Redesigning an antibody Fv against the toxin YoeB

The target is YoeB, a toxin from the Parcubacteria group. YoeB proteins are the toxin half of a toxin-antitoxin pair and cut messenger RNA. The binder is an antibody Fv with two chains, VH and VL, each numbered sequentially from its first residue.

Target sequence: MYTLSPTRRYVDAAKKFNEKTKEKLKAQHELLAENPFHPSLRTKPLKGKLRGIFSFRIGRDRRGLFAINTQDKIIELLRLDWRSRIYQ

Starting design: VH: EVQLQQSGAELVRPGASVKLSCTTSGFTFSFGLIHWVKQRPEQGLEWIGRLDPEDGDTKYDPKFQGKATITVDTSSNTAYLHLSSLTSEDTAVYYCDGDKGYTIVDYWGPGTSVTVSS VL: DIVMTQSPSSLTVTTGEKVTMTCKSSQSLDFLGMKRNLLTWYQQKPGQSPKLLIYWTFNRYSGVPDRFTGSGSGTDFTLSISGVQAEDLAVYYCQNLGSSTYTFGAGTKLELK

Folding the sequences together gives this model.
Amino acid sequence: MYTLSPTRRYVDAAKKFNEKTKEKLKAQHELLAENPFHPSLRTKPLKGKLRGIFSFRIGRDRRGLFAINTQDKIIELLRLDWRSRIYQ
Amino acid sequence: EVQLQQSGAELVRPGASVKLSCTTSGFTFSFGLIHWVKQRPEQGLEWIGRLDPEDGDTKYDPKFQGKATITVDTSSNTAYLHLSSLTSEDTAVYYCDGDKGYTIVDYWGPGTSVTVSS
Amino acid sequence: DIVMTQSPSSLTVTTGEKVTMTCKSSQSLDFLGMKRNLLTWYQQKPGQSPKLLIYWTFNRYSGVPDRFTGSGSGTDFTLSISGVQAEDLAVYYCQNLGSSTYTFGAGTKLELK
């Protein structure tokens, strides 16, 4: 199982979600810890400036960004935002 | 290596305002948050607030509402703490605390001493 | 707001002793199913800026000696130093990152005899 390690920005963004979205995010955190490539996450590798980073889905219109340290079994949770902003 | 630099010591009169600065090399503020922390002489750390440089969102401890304003100029990688209506209770060292993207580690500036005396 | 209560306010010990200090939050710091509570420990030596010591309750920051151990969950957190050394003379602060404000505890001052 992976240890989830959020940035301060990730935590701040998560606090802004309504309770329904927070419950979805909690479920995604459980999946990330078990398998960051679980199908329900819709994990995608990013390109360009964000090469080496992955995204996961939270509902229809939100995304999270993370990095994986497979050696130490750590997932660094980097950002949360609206789908249209997260890849800037 | 990441380094934060803060503006020099301030000696000011009661009722005045002061604007402190914090500059970064080694990361841009657009990847992390900027926090400001107060420490009165021989006292503990007091969190003032933080700013997210990406959207300008701020949060403050209620005791600093109206006292402190945090801003950023992303083109110069400089964050600011503005303190208004200064009193002797504002005499303290003020630290900036920033982080960078992809890590959870934060970095502290050396602090700026503000002395409010009549 | 969450109140962070650290105890004791100060400790005086001799080199080689084990030191334990606590941090209590007025509300749980659990965060959205994460196993790691959003609590950070800082070390501030005399005349210096605070430095990150332990993040997310358990994790030593790079370069922090393994004599420093963080533990706890929910509302109760502990920082332990096994075999205190002279360079450990500092004030130790906990900080909550799990609430709307990022409050610090009042600190525990470690002094050597």

The site centers on a long target helix, with a nearby strand (Thr3 to Pro6), a second strand (Glu76 to Arg79) and the tail of the chain around it. The helix is rich in positive charge, from Arg8, Arg9, Lys15, Lys16, Lys22 and Lys26, with one acid, Asp12, among them. Greasy patches lie between, at Leu4, Pro6, Val11, Ala14 and Leu25. In the starting model, VH faces the arginines with several acids, while VL covers the greasier side.

Structures and outcomes alike are computed here, not measured, so whether any design really binds is unknown. Each design is compared with the parent sequence, the best one so far, which at first is the starting design.

Design 1. The edits are VH proline 53 to glutamate and VL leucine 38 to tryptophan. Pro53 only grazes the target's Arg9, while Leu38 rests on its Val11. The design ranks far lower, and the parent sequence stays. The model cannot place either new side chain with confidence. Tryptophan is much bulkier than leucine and may not fit beside Val11, though Glu53 could share the blame.

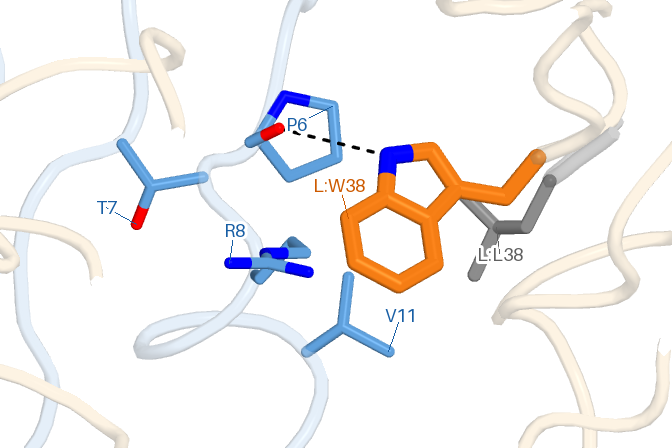
VL leucine 38 to tryptophan near target Pro6, Thr7, Arg8 and Val11, with the old side chain in gray, the new one in orange and the target in blue. In every panel, a dashed line is a polar contact in that particular model; the discussion ignores those that don't recur across predictions.

Design 2. Two VL edits come next: leucine 32 to tyrosine and glycine 98 to lysine. Leu32 sits against the target's Lys22, Leu25 and His29, and its backbone hydrogen-bonds to His29. Gly98 lies at the edge of Lys15. Predicted binding is essentially unchanged, so the edits are not kept. Tyr32 holds the backbone bond and touches Ala14, Lys22, Leu25 and Lys26. Lys98 adds little contact, perhaps because it meets another positive charge in Lys15.

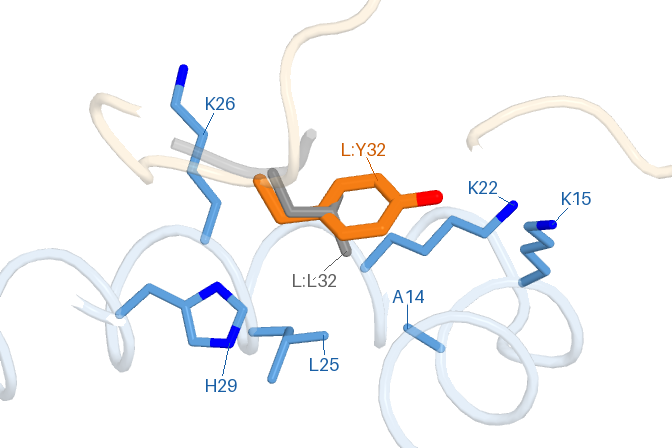
VL leucine 32 to tyrosine beside target Ala14, Lys22, Leu25, Lys26 and His29.

Design 3. VH arginine 50 becomes lysine and VH threonine 103 becomes tyrosine. Arg50 lies against the target's Asp12 and forms a salt bridge with it; Thr103 brushes Thr7. The modelled interaction gets weaker, and the parent sequence stands. Lys50 keeps the salt bridge but loses the broader contact, and Tyr103 gains nothing. Nearby, VH Asp55 loses its salt bridge with Lys16 and VL Tyr102 its hydrogen bond to Asp12. Lysine may cover Asp12 less fully than arginine, but the edits were not separated.

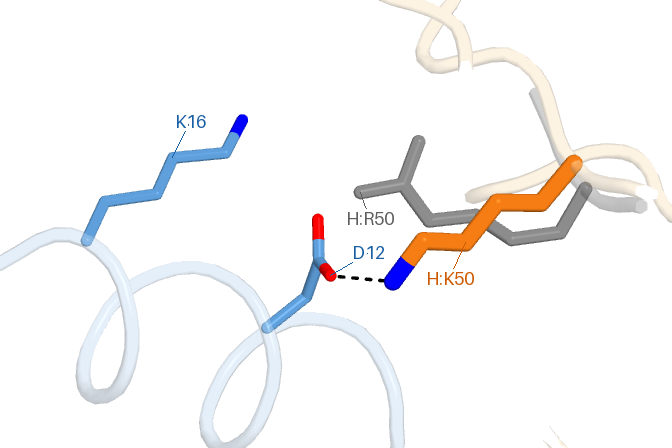
VH arginine 50 to lysine near target Asp12 and Lys16.

Design 4. The edits are VH glycine 32 to asparagine and VH aspartate 57 to serine. Gly32 gives a backbone hydrogen bond to the target's Arg9, and Asp57 a salt bridge to Lys16. This design ranks lower and is set aside. Asn32 loses the backbone bond and only skims Arg9, while Ser57 keeps a hydrogen bond to Lys16 without the charge. Trading a salt bridge for a neutral contact is a likely cost, but the change at 32 may matter as much.

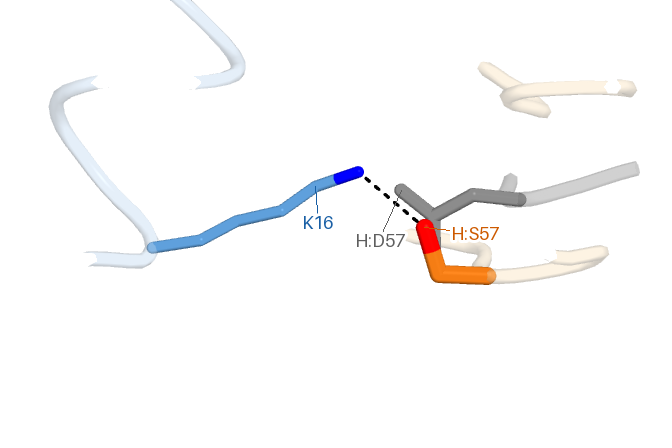
VH aspartate 57 to serine opposite target Lys16.

Design 5. VH tyrosine 102 changes to phenylalanine and VL asparagine 37 to serine. Tyr102 leans on the target's Leu78, whereas Asn37 has no lasting contact. Predicted binding is improved, and both edits are carried into the parent sequence. Phe102 now reaches Ile53, Leu78 and Arg79, and VL Trp56 also meets Val11. Ser37 still touches nothing consistently. A less polar ring may suit Ile53 and Leu78, though the pair was only tested together.

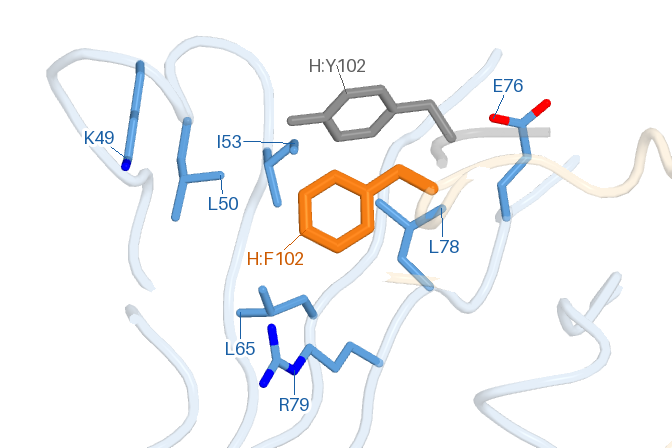
VH tyrosine 102 to phenylalanine near target Ile53, Leu78 and Arg79.

Design 6. VH aspartate 52 to glutamate is paired with VH glycine 98 to phenylalanine. In the new parent, Asp52 forms salt bridges with the target's Arg9 and Lys16 but sits near the like-charged Asp12; Gly98 lightly meets Arg8. The design ranks far lower and is dropped. Glu52 keeps the same charged contacts, and Phe98 still meets Arg8 only lightly. The listed contacts do not explain so large a fall.

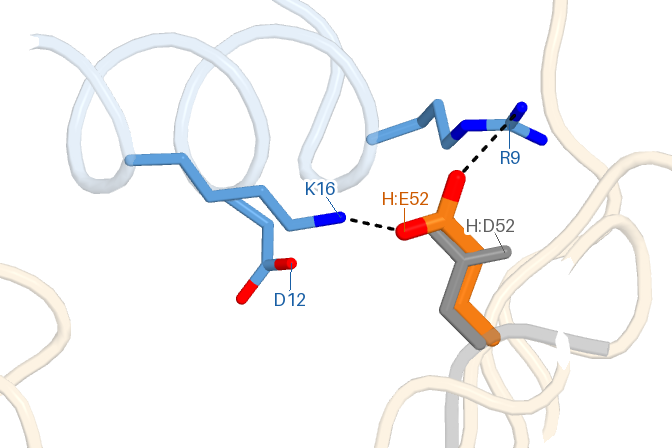
VH aspartate 52 to glutamate among target Arg9, Asp12 and Lys16.

Design 7. Three edits arrive together: VH glutamate 54 to threonine, VH phenylalanine 102 to proline and VL leucine 97 to arginine. Glu54 bridges the target's Arg9 and Arg79, Phe102 covers Ile53, Leu78 and Arg79, and Leu97 rests on Arg8 while its backbone bonds to Lys15. The modelled interaction gets much weaker, so the parent sequence is unchanged. Thr54 keeps only a hydrogen bond and contact with Arg9, Pro102 reaches Leu78 alone, and Arg97 loses the bond to Lys15. Setting Arg97 against Arg8 puts like charges together, a probable contributor among several.

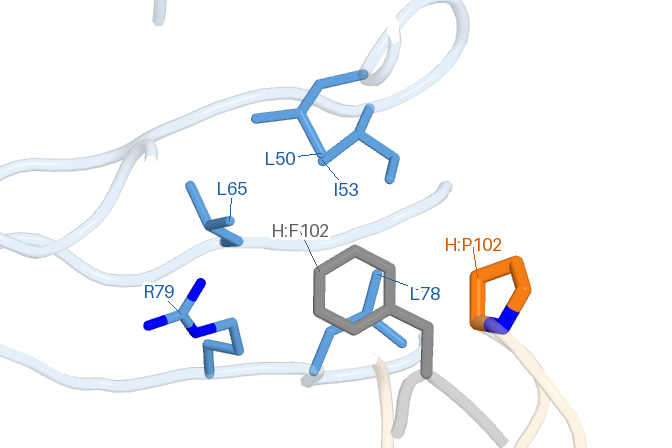
VH phenylalanine 102 to proline near target Ile53, Leu78 and Arg79.

Design 8. VH isoleucine 104 becomes serine, and VL leucine 32 again becomes tyrosine. Ile104 has loose contact with the target's Ser5, Pro6 and Thr7; Leu32 covers Lys22, Leu25, Lys26 and His29, with its backbone bond to His29. The result is about level with the parent sequence, which is retained. Ser104 hydrogen-bonds to Ser5 and to the backbone of Pro6, while Tyr32 keeps its backbone bond but gives up Leu25. The new polar contacts may offset the lost greasy ones.

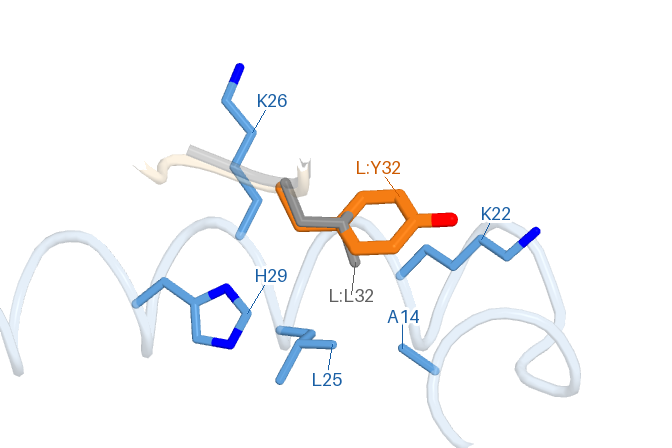
VL leucine 32 to tyrosine, seen with target Ala14, Lys22, Leu25, Lys26 and His29.

Design 9. All three edits are in VH: phenylalanine 31 to tryptophan, phenylalanine 102 back to tyrosine, and isoleucine 104 to proline. Phe31 skims the target's Arg9, Phe102 covers Ile53, Leu78 and Arg79, and Ile104 loosely meets Ser5, Pro6 and Thr7. This one ranks higher, and all three edits join the parent sequence. Trp31 gains a backbone hydrogen bond to Arg9, but Tyr102 and Pro104 make only light contacts, and some salt bridges from Asp52 and Glu54 disappear. The contacts give no clear reason for the gain, which belongs to the set.

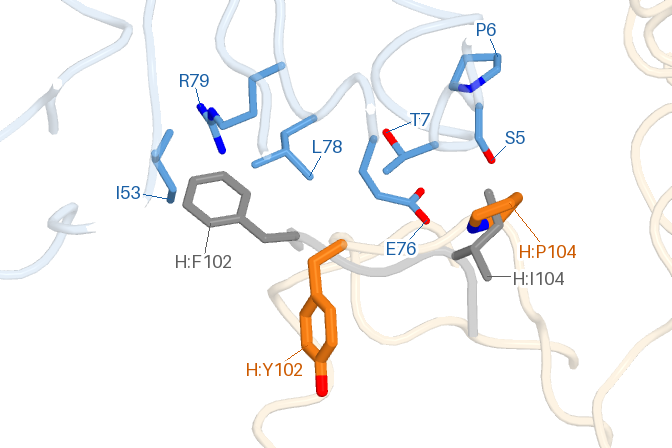
VH phenylalanine 102 to tyrosine and isoleucine 104 to proline near target Ser5, Pro6, Thr7, Glu76 and Leu78.

Design 10. VH aspartate 99 to leucine comes with VL leucine 32 to methionine. Asp99 lies against the target's Arg8 and forms a salt bridge with it; Leu32 covers Lys22, Leu25, Lys26 and His29. Predicted binding is greatly reduced, and the edits are discarded. Leu99 has no lasting contact, while Met32 keeps the backbone bond to His29 and touches Ala14, Lys22 and His29. Removing a negative charge that faces Arg8 is the likelier cause, though not an isolated one.

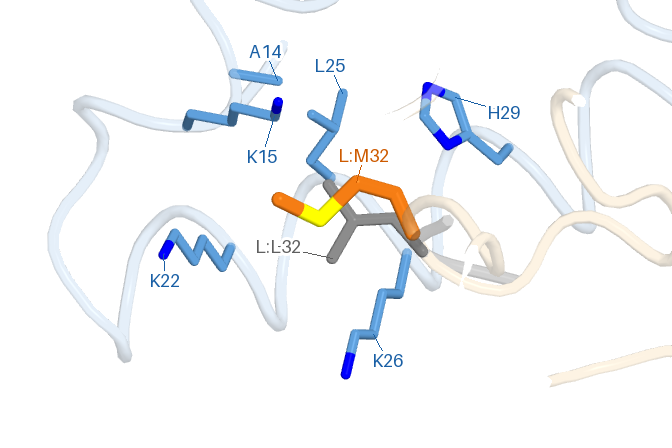
VL leucine 32 to methionine near target Ala14, Lys22, Leu25 and His29.

Design 11. VL methionine 34 changes to valine and VL arginine 36 to aspartate. Met34 touches the target's Leu4, Pro6 and His29, and Arg36 lies on Thr3. The modelled interaction gets stronger, so both edits enter the parent sequence. Val34 keeps Leu4 and His29 but gives up Pro6, and Asp36 hardly meets Thr3. Since contacts shrink, the gain may come from replacing a positive charge with a negative one near a positively charged target face.

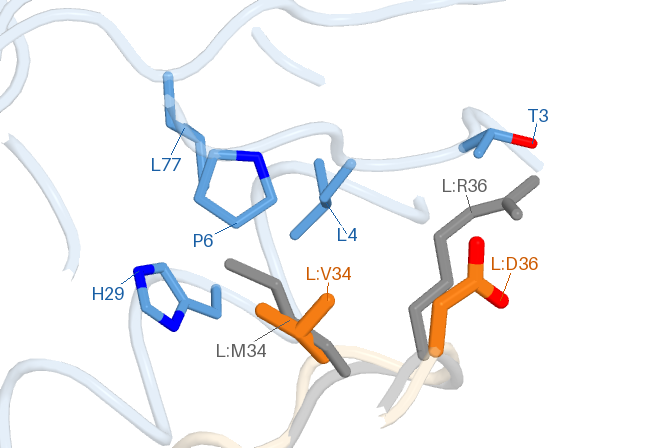
VL methionine 34 to valine and arginine 36 to aspartate near target Thr3, Leu4, Pro6 and His29.

Design 12. Two larger VL side chains are tried: leucine 32 to tryptophan and valine 34 to tyrosine. Leu32 meets the target's Lys22, Leu25 and Lys26 and keeps its backbone bond to His29; Val34 sits on Leu4 and His29. The design falls far below the parent sequence, which remains. Trp32 swaps Leu25 for Ala14, and Tyr34 trades His29 for Ser5 and Pro6. The added bulk may crowd this pocket, but the two cannot be told apart.

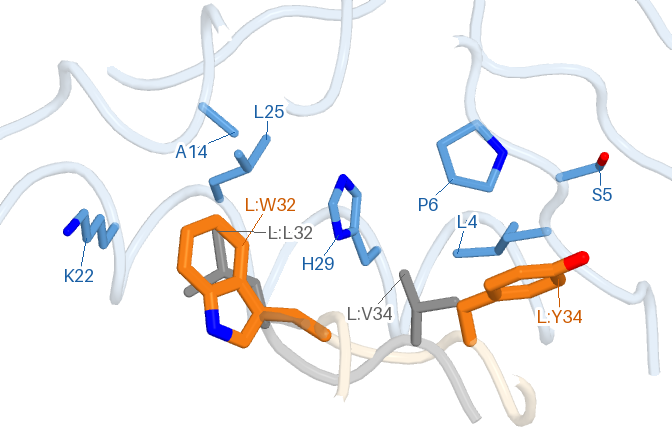
VL leucine 32 to tryptophan and valine 34 to tyrosine around target Leu4, Pro6, Ala14, Lys22 and His29.

Design 13. VH proline 104 to leucine is joined by VL tryptophan 56 to leucine. Pro104 rests on the target's Ser5; Trp56 covers Pro6 and hydrogen-bonds to its backbone. The design ranks far lower and goes no further. Leu104 reaches Pro6, Thr7 and Arg8, and Leu56 touches Ser5 and Pro6. Leucine's side chain cannot form the hydrogen bond that tryptophan made, a plausible part of the loss.

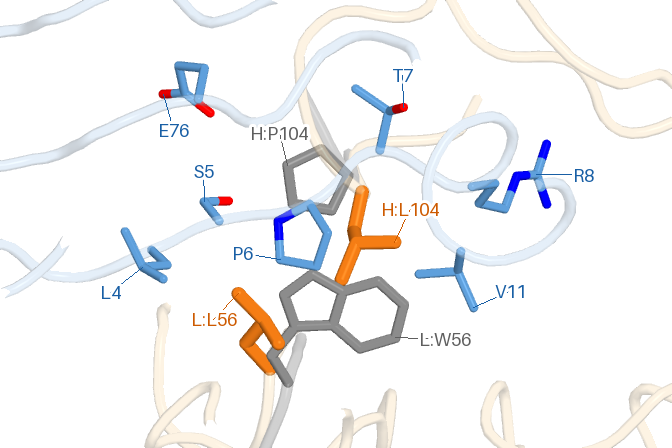
VH proline 104 to leucine and VL tryptophan 56 to leucine near target Ser5, Pro6, Thr7 and Arg8.

Design 14. The VH edits are serine 30 to threonine and glutamate 54 to serine. Ser30 offers a backbone hydrogen bond to the target's Arg9; Glu54 forms salt bridges with Arg9 and Arg79 and touches Ile86. Predicted binding holds about level, and the parent sequence is kept. Thr30 preserves its backbone bond, but Ser54 merely skims Arg9. New contacts from VH Arg50 to Asp12 and from the backbone of VH Asp97 to Arg8 may compensate.

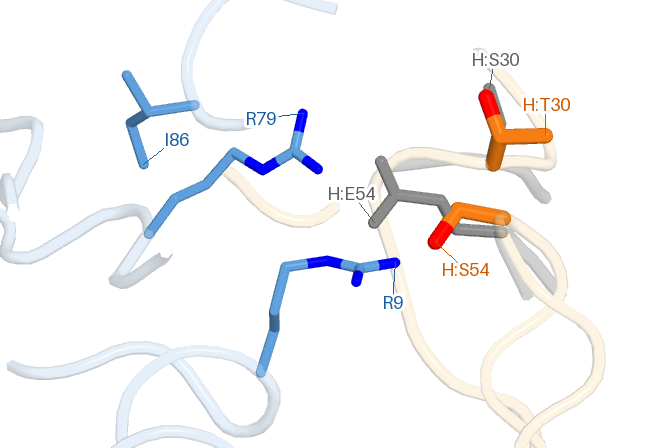
VH serine 30 to threonine and glutamate 54 to serine near target Arg9, Arg79 and Ile86.

Design 15. VH glycine 98 becomes arginine and VL phenylalanine 31 becomes tyrosine. Gly98 lightly meets the target's Arg8, and Phe31 covers Pro6, Tyr10, Val11, Ala14 and His29. This design ranks lower and is not adopted. Tyr31 keeps all five contacts, but Arg98 finds no lasting one, and the backbone bonds from VH Ser30 and Gly32 to Arg9 vanish. A positive side chain beside Arg8 is a likely problem, though Tyr31 may also contribute.

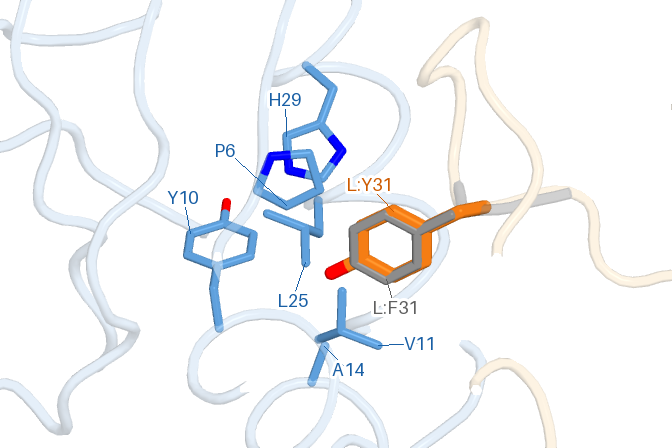
VL phenylalanine 31 to tyrosine against target Pro6, Tyr10, Val11, Ala14 and His29.

The best sequence is therefore the one reached in design 11, which ranks far higher than the starting design. It differs at VH 31 and 104 and at VL 34, 36 and 37; VH 102 is tyrosine again.

Final design: VH: EVQLQQSGAELVRPGASVKLSCTTSGFTFSWGLIHWVKQRPEQGLEWIGRLDPEDGDTKYDPKFQGKATITVDTSSNTAYLHLSSLTSEDTAVYYCDGDKGYTPVDYWGPGTSVTVSS VL: DIVMTQSPSSLTVTTGEKVTMTCKSSQSLDFLGVKDSLLTWYQQKPGQSPKLLIYWTFNRYSGVPDRFTGSGSGTDFTLSISGVQAEDLAVYYCQNLGSSTYTFGAGTKLELK

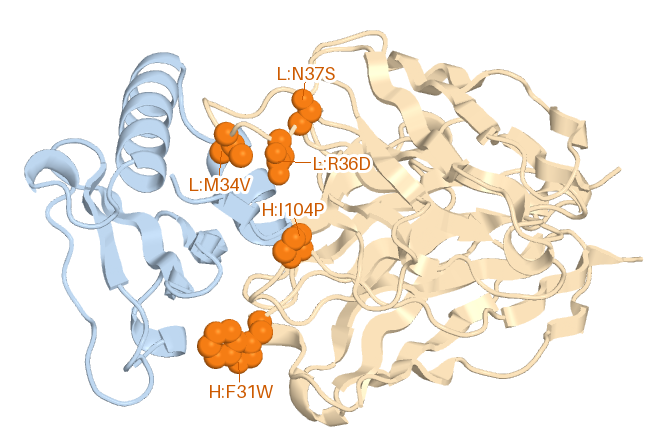
The whole final complex, with the target in pale blue, the binder in pale orange and the side chains that differ from the start as orange spheres.

What this target wants from a binder

The predictions favor negative charge on VH facing the target's arginines and lysines. Aspartates 97, 99 and 106 meet Arg8, Asp52 meets Arg9 and Asp57 meets Lys16. Replacing 52, 57 or 99 went with a loss each time, always alongside another edit. Glu54 looks more replaceable, since serine there left the prediction level. VH Arg50 suits Asp12, and the small residues at VH 30 and 32 let the backbone reach Arg9.

On VL, the predictions favor greasy side chains of fitting size: phenylalanine at 31, leucine at 32 and 38, and valine at 34. Position 32 tolerates tyrosine. Trp56 offers both a broad surface and a hydrogen bond to Pro6, and Leu97 suits the space by Arg8.

Best avoided, on this evidence, are extra positive charge near Arg8, large side chains at VL 34 and 38, and any side chain at VH 98, where phenylalanine and arginine both accompanied losses. Most of these edits were tested in company, so each lesson is a lead to test singly.